# Mutating a helical minibinder against a cnidarian peroxiredoxin-6

The surface this binder covers on cnidarian peroxiredoxin-6 consists of a loop running into the start of a helix, the exposed side of a second helix, and neighboring acidic loops. It offers aromatic rings, backbone groups and several aspartates to a helical minibinder of 71 residues.

Target sequence: MVNLGDIFPDFNVDTSKGEIHFHTYIKDSWAILFSHPADYTPVCTTELGRVANLVPDFQKRGVKLIALSCDGVESHKGWIKDIKDFSNFQEEFPYPIIADEGRELAVKLGMIDPDEKDAQGLPLTARAVFIIGPDKKLKLSLLYPATTGRNFDEILRVIDSLQLTATKKVATPADWW

Starting binder: SAKEAKKAEIRARRKGLRKFLKRLKKLRAEFPGVEEGYKGISRKEYDKARKEYDRQWAELQIQWEEDVANN

Predicted complex (target, then binder):
């Protein structure tokens, strides 16, 4: 389990874009690791498509993205075609998707949804979001059940608050935009 | 085997997903801006459109579950 202010774990993983060493991947950047329960499902497809279309907004804020599920790399690569078609995203898919088939990261990071299993009875991930700062520390986390799709405009709002308060020694009030 | 069951599950999801996404694109075209919190109409008009959109979204999910179960 990772608490706010902890150094976020480093790891080597296979992704839709090849092998990634996590701390090297994020280098000196802000980063978001977000999980979804399963490839080729409706809500997950709408979410990853939305994120793909928001990449310019995350790039403007200096944020690197990486997704995760317990599906394999070939599943991710095949599913990306459907995500792109649905979201009218015509370029190369812009962020990697981690294949956590062994559930090692899902368990370590507390992303297991106890109500979700695959056809073999193996556990699946919730809809988690981890926001990691340039110092490799966990700045914010969200943990949603599989039945609640995420609002990624809210994630952009939260990034704006974290970045402002990191540089200005201030806090943002309720309902801040 | 476990591998064969996993492959069959993925095939069923792929087939159902394609149908679902076509239906969702059609639904979104009938209710432009609902998922984006559309502005430029009255709150009453938005609430009415949202209620009908949500009803049809729920029907699409039921259809997806049936399509996956029947493949």
């Amino acid at each position: 389990m990772v608490n706010l202010g902890d150094i976020f774990p480093d790891f080597n993983v296979d992704t839709s874009k090849g092998e990634i060493h996590f701390h090297t991947y994020i280098k000196d950047s802000w980063a978001i690791l977000f999980s979804h329960p399963a490839d080729y499902t409706p809500v997950c497809t709408t979410e990853l498509g939305r994120v793909a279309n928001l990449v310019p907004d995350f790039q403007k804020r200096g944020v690197k993205l990486i997704a995760l599920s317990c599906d394999g790399v070939e599943s991710h690569k095949g599913w990306i075609k459907d995500i792109k078609d649905f979201s009218n995203f015509q370029e190369e898919f812009p962020y990697p998707i981690i294949a956590d088939e062994g559930r090692e990261l899902a368990v370590k990071l507390g992303m297991i949804d106890p109500d979700e299993k695959d056809a073999q009875g193996l556990p699946l991930t919730a809809r988690a979001v981890f926001i990691i700062g340039p110092d490799k520390k966990l700045k914010l986390s969200l943990l949603y059940p599989a039945t609640t799709g995420r609002n990624f405009d809210e994630i952009l709002r939260v990034i704006d608050s974290l970045q402002l308060t990191a540089t200005k020694k201030v806090a943002t009030p309720a309902d801040w935009w | 085997s476990a591998k064969e069951a996993k492959k069959a599950e993925i095939r069923a999801r792929r087939k159902g997903l394609r149908k679902f996404l076509k239906r969702l694109k059609k639904l979104r075209a009938e209710f432009p801006g609902v998922e984006e919190g559309y502005k430029g109409i009255s709150r009453k008009e938005y609430d009415k459109a949202r209620k009908e959109y949500d009803r049809q979204w729920a029907e699409l999910q039921i259809q997806w579950e049936e399509d996956v179960a029947n493949n």

The binder's first helix does most of the touching. At one end, Lys6 forms salt bridges with the target's Asp71 and Asp118. In the middle, Ile10, Arg13, Arg14 and Leu17 gather around target Tyr40, and further along Leu21, Leu24, Lys25 and Arg28 meet target Phe86. From the third helix, Trp64 rests on target Thr41 and Pro42.

All structures here are predicted, and every verdict on binding comes from rating those models, with nothing measured. Each design is made from, and compared with, the best one so far, which I call the template.

## L21E/Q61E

With L21E/Q61E, the design ranks higher than the starting binder. The contacts do not readily explain why. Binder Leu21 lies against target Thr45 and Phe86, whereas the glutamate keeps only Phe86 and brings its negative charge close to target Asp82 and Asp85. On the third helix, Glu61 just grazes target Val43, where the glutamine has no lasting contact.

The neighbors adjust too. Binder Leu17 extends to target Pro42 and Phe86, and binder Phe20 also reaches Phe86, while Arg14 loses its hydrogen bond to target Tyr40 and Lys25 and Arg28 stop pressing on Phe86. The repacking may outweigh the repulsion, but neither mutation can be credited alone. Both enter the template.

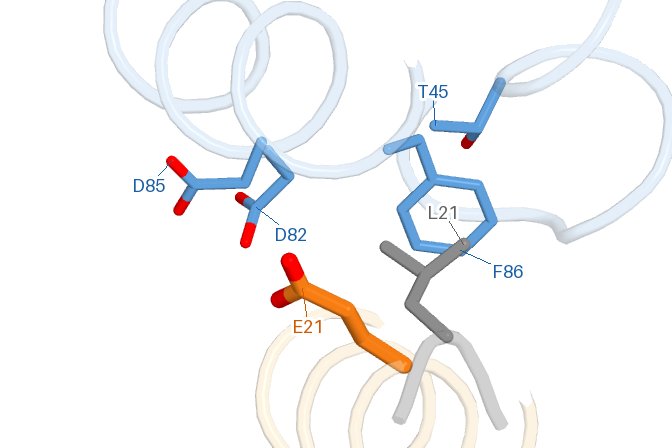
L21E beside target Thr45, Asp82, Asp85 and Phe86, with the old side chain in gray, the new one in orange and target residues in blue. Each close-up shows one of several predicted models, with close polar atoms joined by dashes; some don't hold up in repeat predictions, and the text doesn't count them.

## R13D/F20Y

The predicted effect of R13D/F20Y is strongly negative, and the model cannot place the binder reliably. In the template, binder Arg13 pairs with target Asp71, and Phe20 sits against target Pro42 and Phe86. An aspartate at 13 would face a like charge, and a tyrosine at 20 adds a hydroxyl to a nonpolar contact. The charge reversal is the likelier culprit, though that is an inference. The template stays.

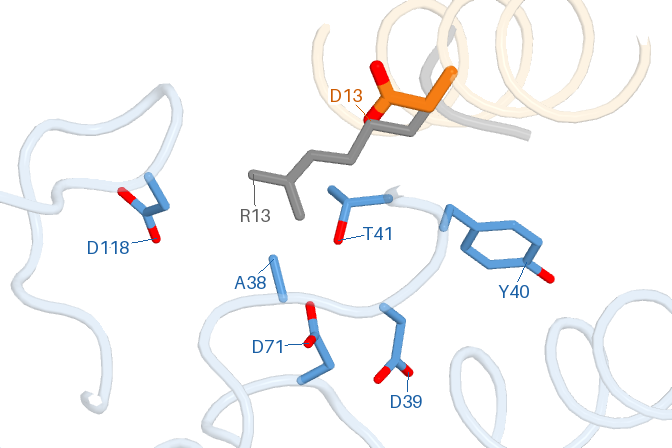
R13D with target Ala38 to Thr41, Asp71 and Asp118.

## R13F/L17H

R13F/L17H ranks far lower, and the binder shifts on the target. Phe13 gives up the salt bridge to target Asp71 and settles among target Tyr40, Thr41, Pro42, Thr45, Trp79 and Asp82, much of which binder Leu17 occupies in the template. His17 is displaced toward target Asp85 and Phe86.

Binder Arg14 gains a salt bridge to target Asp82, but Lys6 loses its bridge to Asp118 and Glu9 its hydrogen bond to the Ala119 backbone. The new ring seems to bury itself at the cost of the helix's register. Neither mutation is kept.

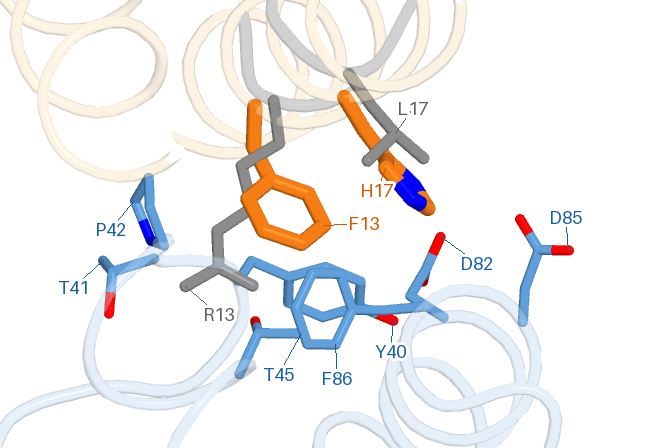
R13F and L17H, with the earlier binder superimposed, near target Tyr40, Pro42, Thr45, Asp82 and Phe86.

## E9F/L17V/E21D/L24Y

The design carrying E9F/L17V/E21D/L24Y is much less likely to bind, by the model, and has no dependable docking position. Binder Glu9 hydrogen-bonds to the backbone of target Ala119, which a phenylalanine side chain cannot do. Valine shortens the reach of Leu17, which spans target Tyr40 to Phe86. Aspartate keeps a negative charge at 21 on a shorter stalk, and tyrosine puts a bulky ring where Leu24 meets Phe86. Any of these could matter, and all are dropped.

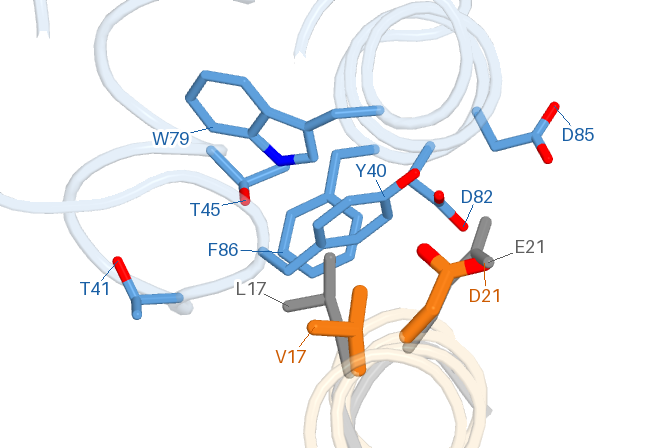
L17V and E21D, overlaid on the template's pose, near target Tyr40, Thr45, Trp79, Asp82 and Phe86.

## E9Q/F20L

E9Q/F20L is predicted to be severely damaging, leaving the binder's placement uncertain. That is surprising for such conservative changes. Glutamine at 9 would remove a like charge next to target Asp118 and could still hydrogen-bond to Ala119, while leucine at 20 remains nonpolar beside target Pro42 and Phe86. The template's contacts offer no clear explanation, and the pair is set aside.

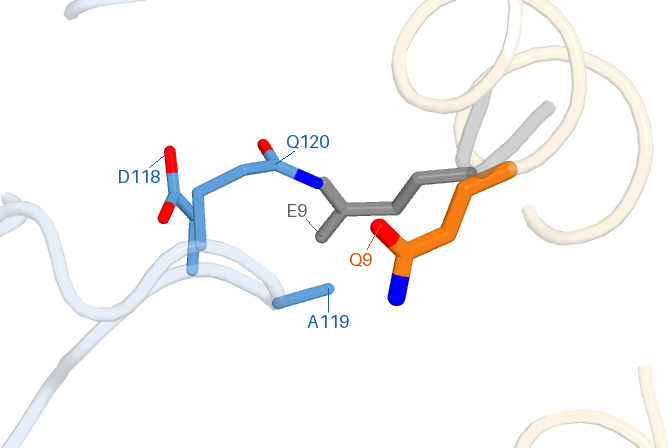
E9Q, overlaid on the template's pose, beside target Asp118, Ala119 and Gln120.

## W64Y

On its own, W64Y is computed to be favorable. Like the tryptophan, binder Tyr64 lies against target Thr41 and Pro42, and it adds a hydrogen bond to the backbone of target Tyr40. Tyrosine suits an exposed loop, since its ring can cover a proline while its hydroxyl reaches the main chain. The added bond is the probable source of the gain, and Tyr64 joins the template.

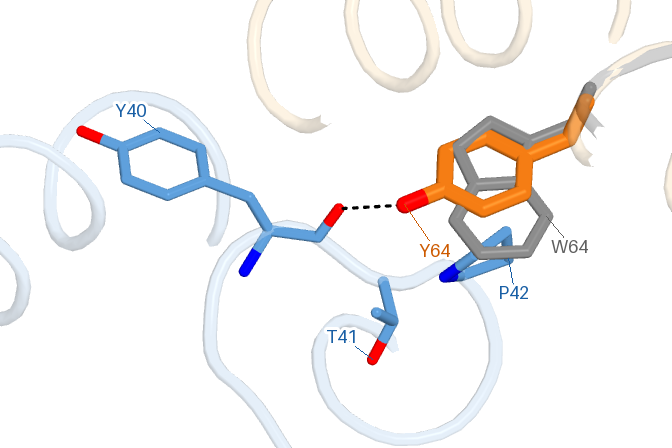
W64Y against target Tyr40, Thr41 and Pro42.

## K6R/L17R/L24F/R28Y

K6R/L17R/L24F/R28Y ranks far below the template, with no trustworthy model of the complex. Arginine at 6 could in principle keep the lysine's salt bridges to target Asp71 and Asp118. At 17, however, it puts a long, charged side chain where leucine fits among target Tyr40, Pro42 and Phe86, and nearby Asp82 may not compensate. Phe24 adds bulk beside Phe86, and Tyr28 replaces an arginine that hydrogen-bonds to the Phe86 backbone. I suspect position 17 most, without proof. The template is unchanged.

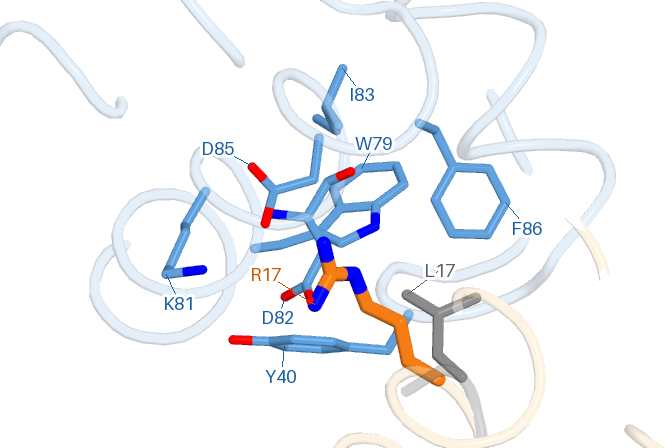
L17R, overlaid on the template's pose, among target Tyr40, Trp79, Asp82 and Phe86.

## A5V/L17R/F20W/L24M

For A5V/L17R/F20W/L24M, the predicted effect is again sharply negative, and no convincing pose emerges. Binder Ala5 touches target Gln120, where valine would need more room. The other mutations rebuild the nonpolar face that covers target Pro42 and Phe86, with a charge at 17, a larger ring at 20 and a more flexible chain at 24. Arg17 recurring in different company adds to the suspicion against it, although it is never tested alone. Nothing is carried forward.

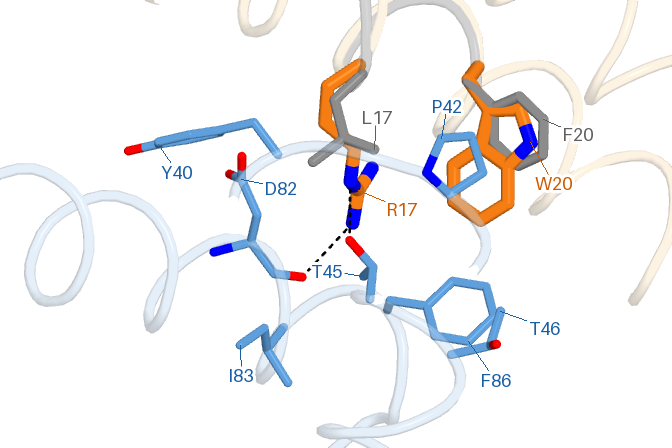
L17R and F20W near target Tyr40, Pro42, Thr45, Asp82 and Phe86.

## E9L/R13E/R28T/Y64H

E9L/R13E/R28T/Y64H is computed to be highly unfavorable, and the binder moves. Leu9 and Thr28 make no lasting contact, so the hydrogen bonds to the backbones of target Ala119 and Phe86 disappear. Glu13 still touches target Tyr40 but loses the arginine's salt bridge to Asp71 and hydrogen bond to the Asp39 backbone. His64 keeps only target Pro42.

Binder Lys6 also lets go of both its aspartates, and a new bridge from Arg14 to target Asp82 does not make up for it. These polar links probably hold the helix in position together. The mutations are discarded.

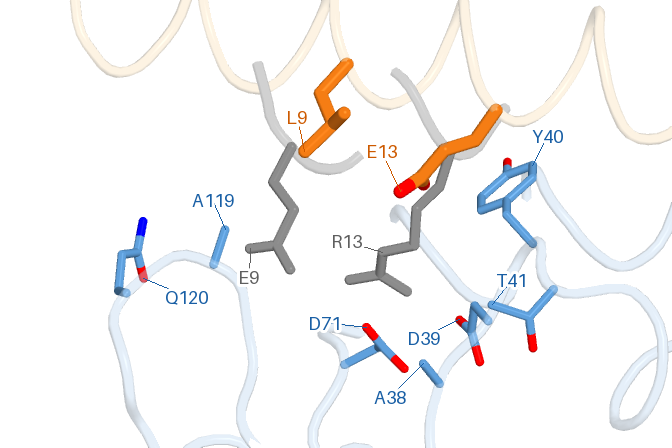
R13E and E9L near target Asp39, Tyr40, Asp71, Ala119 and Gln120.

## F20H

The single mutation F20H ranks lower. Binder His20 touches the same target residues as the phenylalanine, Pro42 and Phe86, so no lost partner accounts for the drop. More likely, the polar imidazole pays to shed water against nonpolar neighbors that offer no hydrogen bond in return. The template keeps Phe20.

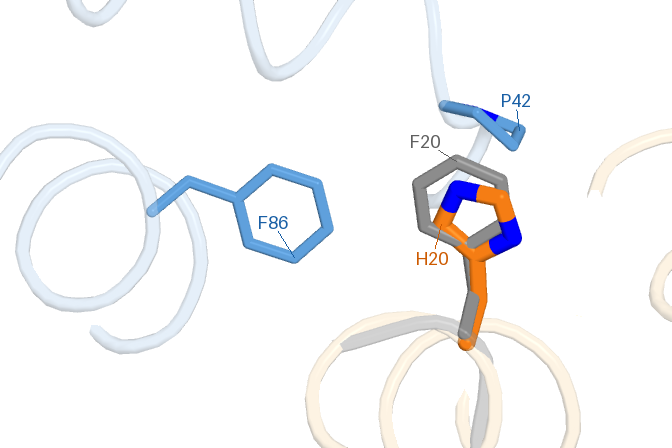
F20H beside target Pro42 and Phe86.

## R13S/R14L/R28H/Y64F

By the model, R13S/R14L/R28H/Y64F makes binding far less likely, and the binder finds no well-defined position. Serine is too short to reproduce Arg13's links to target Asp39 and Asp71. Leucine replaces Arg14 against target Tyr40, histidine may not reach the Phe86 backbone as Arg28 does, and Phe64 lacks the hydroxyl for bonding to the Tyr40 backbone. The binder also sheds considerable positive charge opposite an acidic surface. The losses cannot be separated, and the template stands.

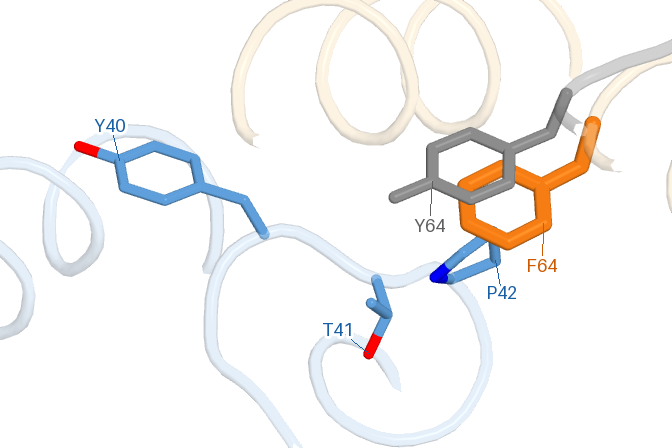
Y64F, overlaid on the template's pose, with target Tyr40, Thr41 and Pro42.

## E4A/F20V/E21L/Y46E

The combination E4A/F20V/E21L/Y46E is predicted to be advantageous. Restoring leucine at binder position 21 removes the like charge beside target Asp82 and Asp85, and the side chain lies against both of them and Phe86. Val20 withdraws from target Pro42 and Phe86, so a ring there is dispensable in this setting. Positions 4 and 46 have no consistent contact before or after.

Binder Ile10 now reaches target Asp71 and Ser75, and Arg18 leans on Asp82, while Leu17 loses Thr41, Pro42 and Phe86. Relief of repulsion is a plausible reason for the gain, but it is not isolated, and Glu21 itself arrived in a design that ranks higher. The whole set enters the template.

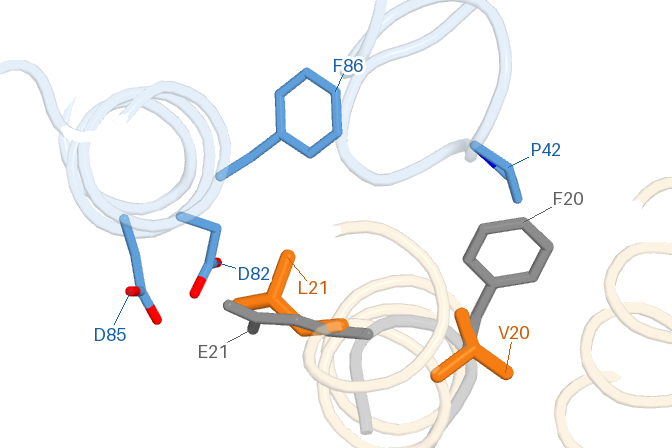
E21L and F20V near target Pro42, Asp82, Asp85 and Phe86.

## K6I/R14N/R18Y/K25G

K6I/R14N/R18Y/K25G ranks much lower, and the model no longer docks the binder with any certainty. In the template, binder Lys6 bridges to target Asp71 and Asp118, Arg18 to Asp82 and Lys25 to Asp85, while Arg14 rests on Tyr40. All become neutral, and glycine at 25 may also loosen the helix. Loss of charge complementarity is the natural reading, though no one residue can be blamed. None is retained.

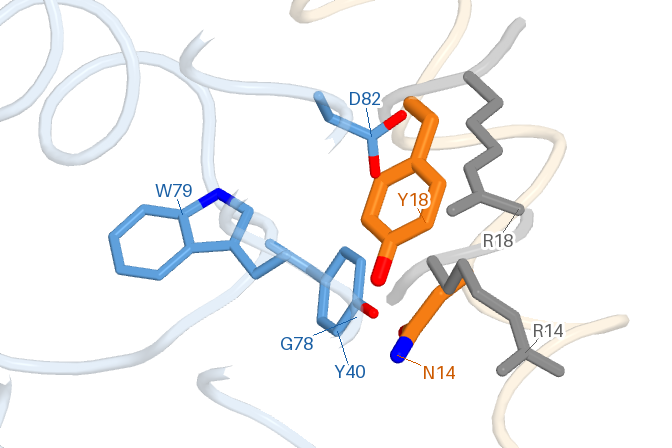
R18Y and R14N, overlaid on the template's pose, near target Tyr40, Gly78, Trp79 and Asp82.

## A2Y/I10L/L21I/R28N

A2Y/I10L/L21I/R28N is computed to be unfavorable. Binder Tyr2 covers target Gln120 and Leu122, where alanine only brushes Gln120, but the other positions give ground. Leu10 keeps target Ser75 and loses Tyr40 and Asp71. Ile21 keeps Phe86 and loses Asp82 and Asp85. Asn28 still touches Phe86, without the arginine's hydrogen bonds to the backbones of Phe86 and Ser87. Leucine and isoleucine branch differently, and here they do not appear interchangeable. The template is left as it is.

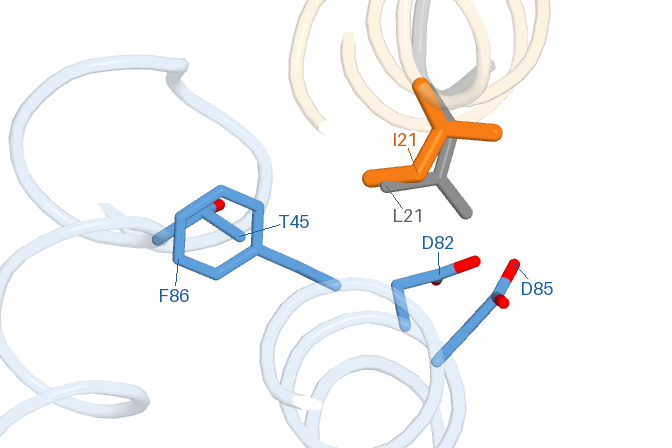
L21I beside target Thr45, Asp82, Asp85 and Phe86.

## R28Y/E35D

With R28Y/E35D, the predicted effect is negative. Binder Tyr28 lies against target Thr46 and Phe86 but forfeits the backbone hydrogen bonds. On the second helix, Glu35 forms a salt bridge with target Arg50, which the shorter aspartate apparently cannot reach. Binder Lys25 gains a hydrogen bond to target Asn88, while Trp57 comes away from Pro42 and Thr46. Either mutation could explain the decline, and neither is adopted.

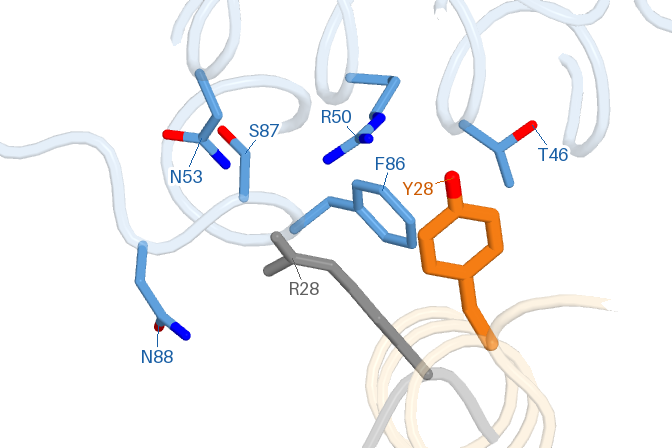
R28Y among target Thr46, Arg50, Phe86, Ser87 and Asn88.

## I10T

I10T is predicted to be tolerated, ranking about level with the template. Binder Thr10 stays against target Tyr40 but no longer meets Asp71 or Ser75. Binder Lys6 loses its salt bridge to target Asp118 and also moves away from the like charge of Arg103, changes that may offset each other. Threonine shares isoleucine's beta branch, which may be enough to preserve the Tyr40 contact. With no gain, Ile10 stays.

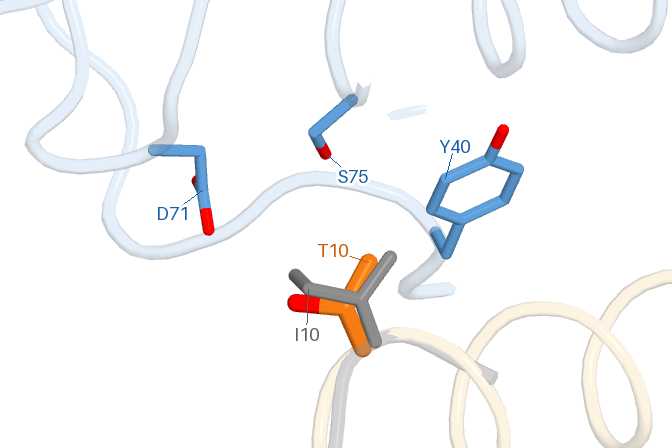
I10T with target Tyr40, Asp71 and Ser75.

## The resulting design

The best design overall is the one produced by E4A/F20V/E21L/Y46E. It differs from the start by E4A/F20V/Y46E/Q61E/W64Y, position 21 having returned to leucine. It ranks far higher than the starting binder, and its interface is predicted with confidence.

Final binder: SAKAAKKAEIRARRKGLRKVLKRLKKLRAEFPGVEEGYKGISRKEEDKARKEYDRQWAELEIQYEEDVANN

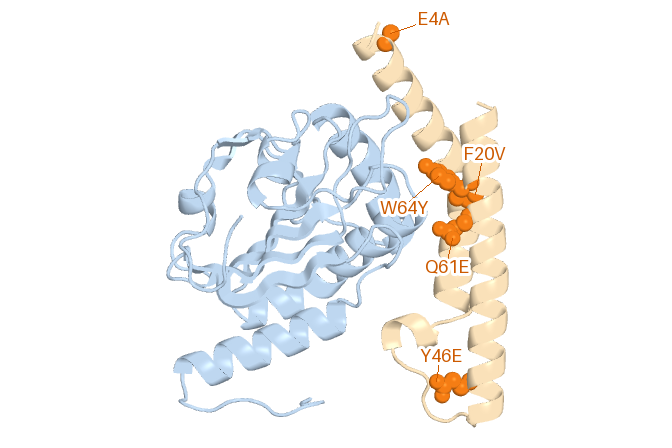
The final complex, with the target in pale blue, the binder in pale orange and side chains that differ from the start as orange spheres.

## What this target asks of a binder

The predictions favor a long helix with basic side chains spaced to meet the target's aspartates: Lys6 and Arg13 toward Asp71, Arg18 toward Asp82 and Lys25 toward Asp85. Binder Glu9 and Arg28 fasten the ends to the target's backbone, and Glu35 has the length to reach target Arg50. Every design replacing Glu9, Arg13 or Arg28 ranks lower, though always with other mutations present.

Between these anchors, the models prefer aliphatic side chains around target Tyr40 and Phe86, with leucines at binder positions 17, 21 and 24 and either isoleucine or threonine at 10. Position 20 can be as small as valine in the final setting. From the third helix, Trp57, Leu60 and Tyr64 cover target Pro42, and tyrosine at 64, with its bond to the Tyr40 backbone, is the only predicted gain traced to a single mutation.

The predictions argue against stripping or reversing the positive charges, placing a charged or polar residue at 17, and putting histidine at 20. They also give little reward for new packing when it comes at the expense of the salt bridges and backbone hydrogen bonds that appear to keep the helix in register.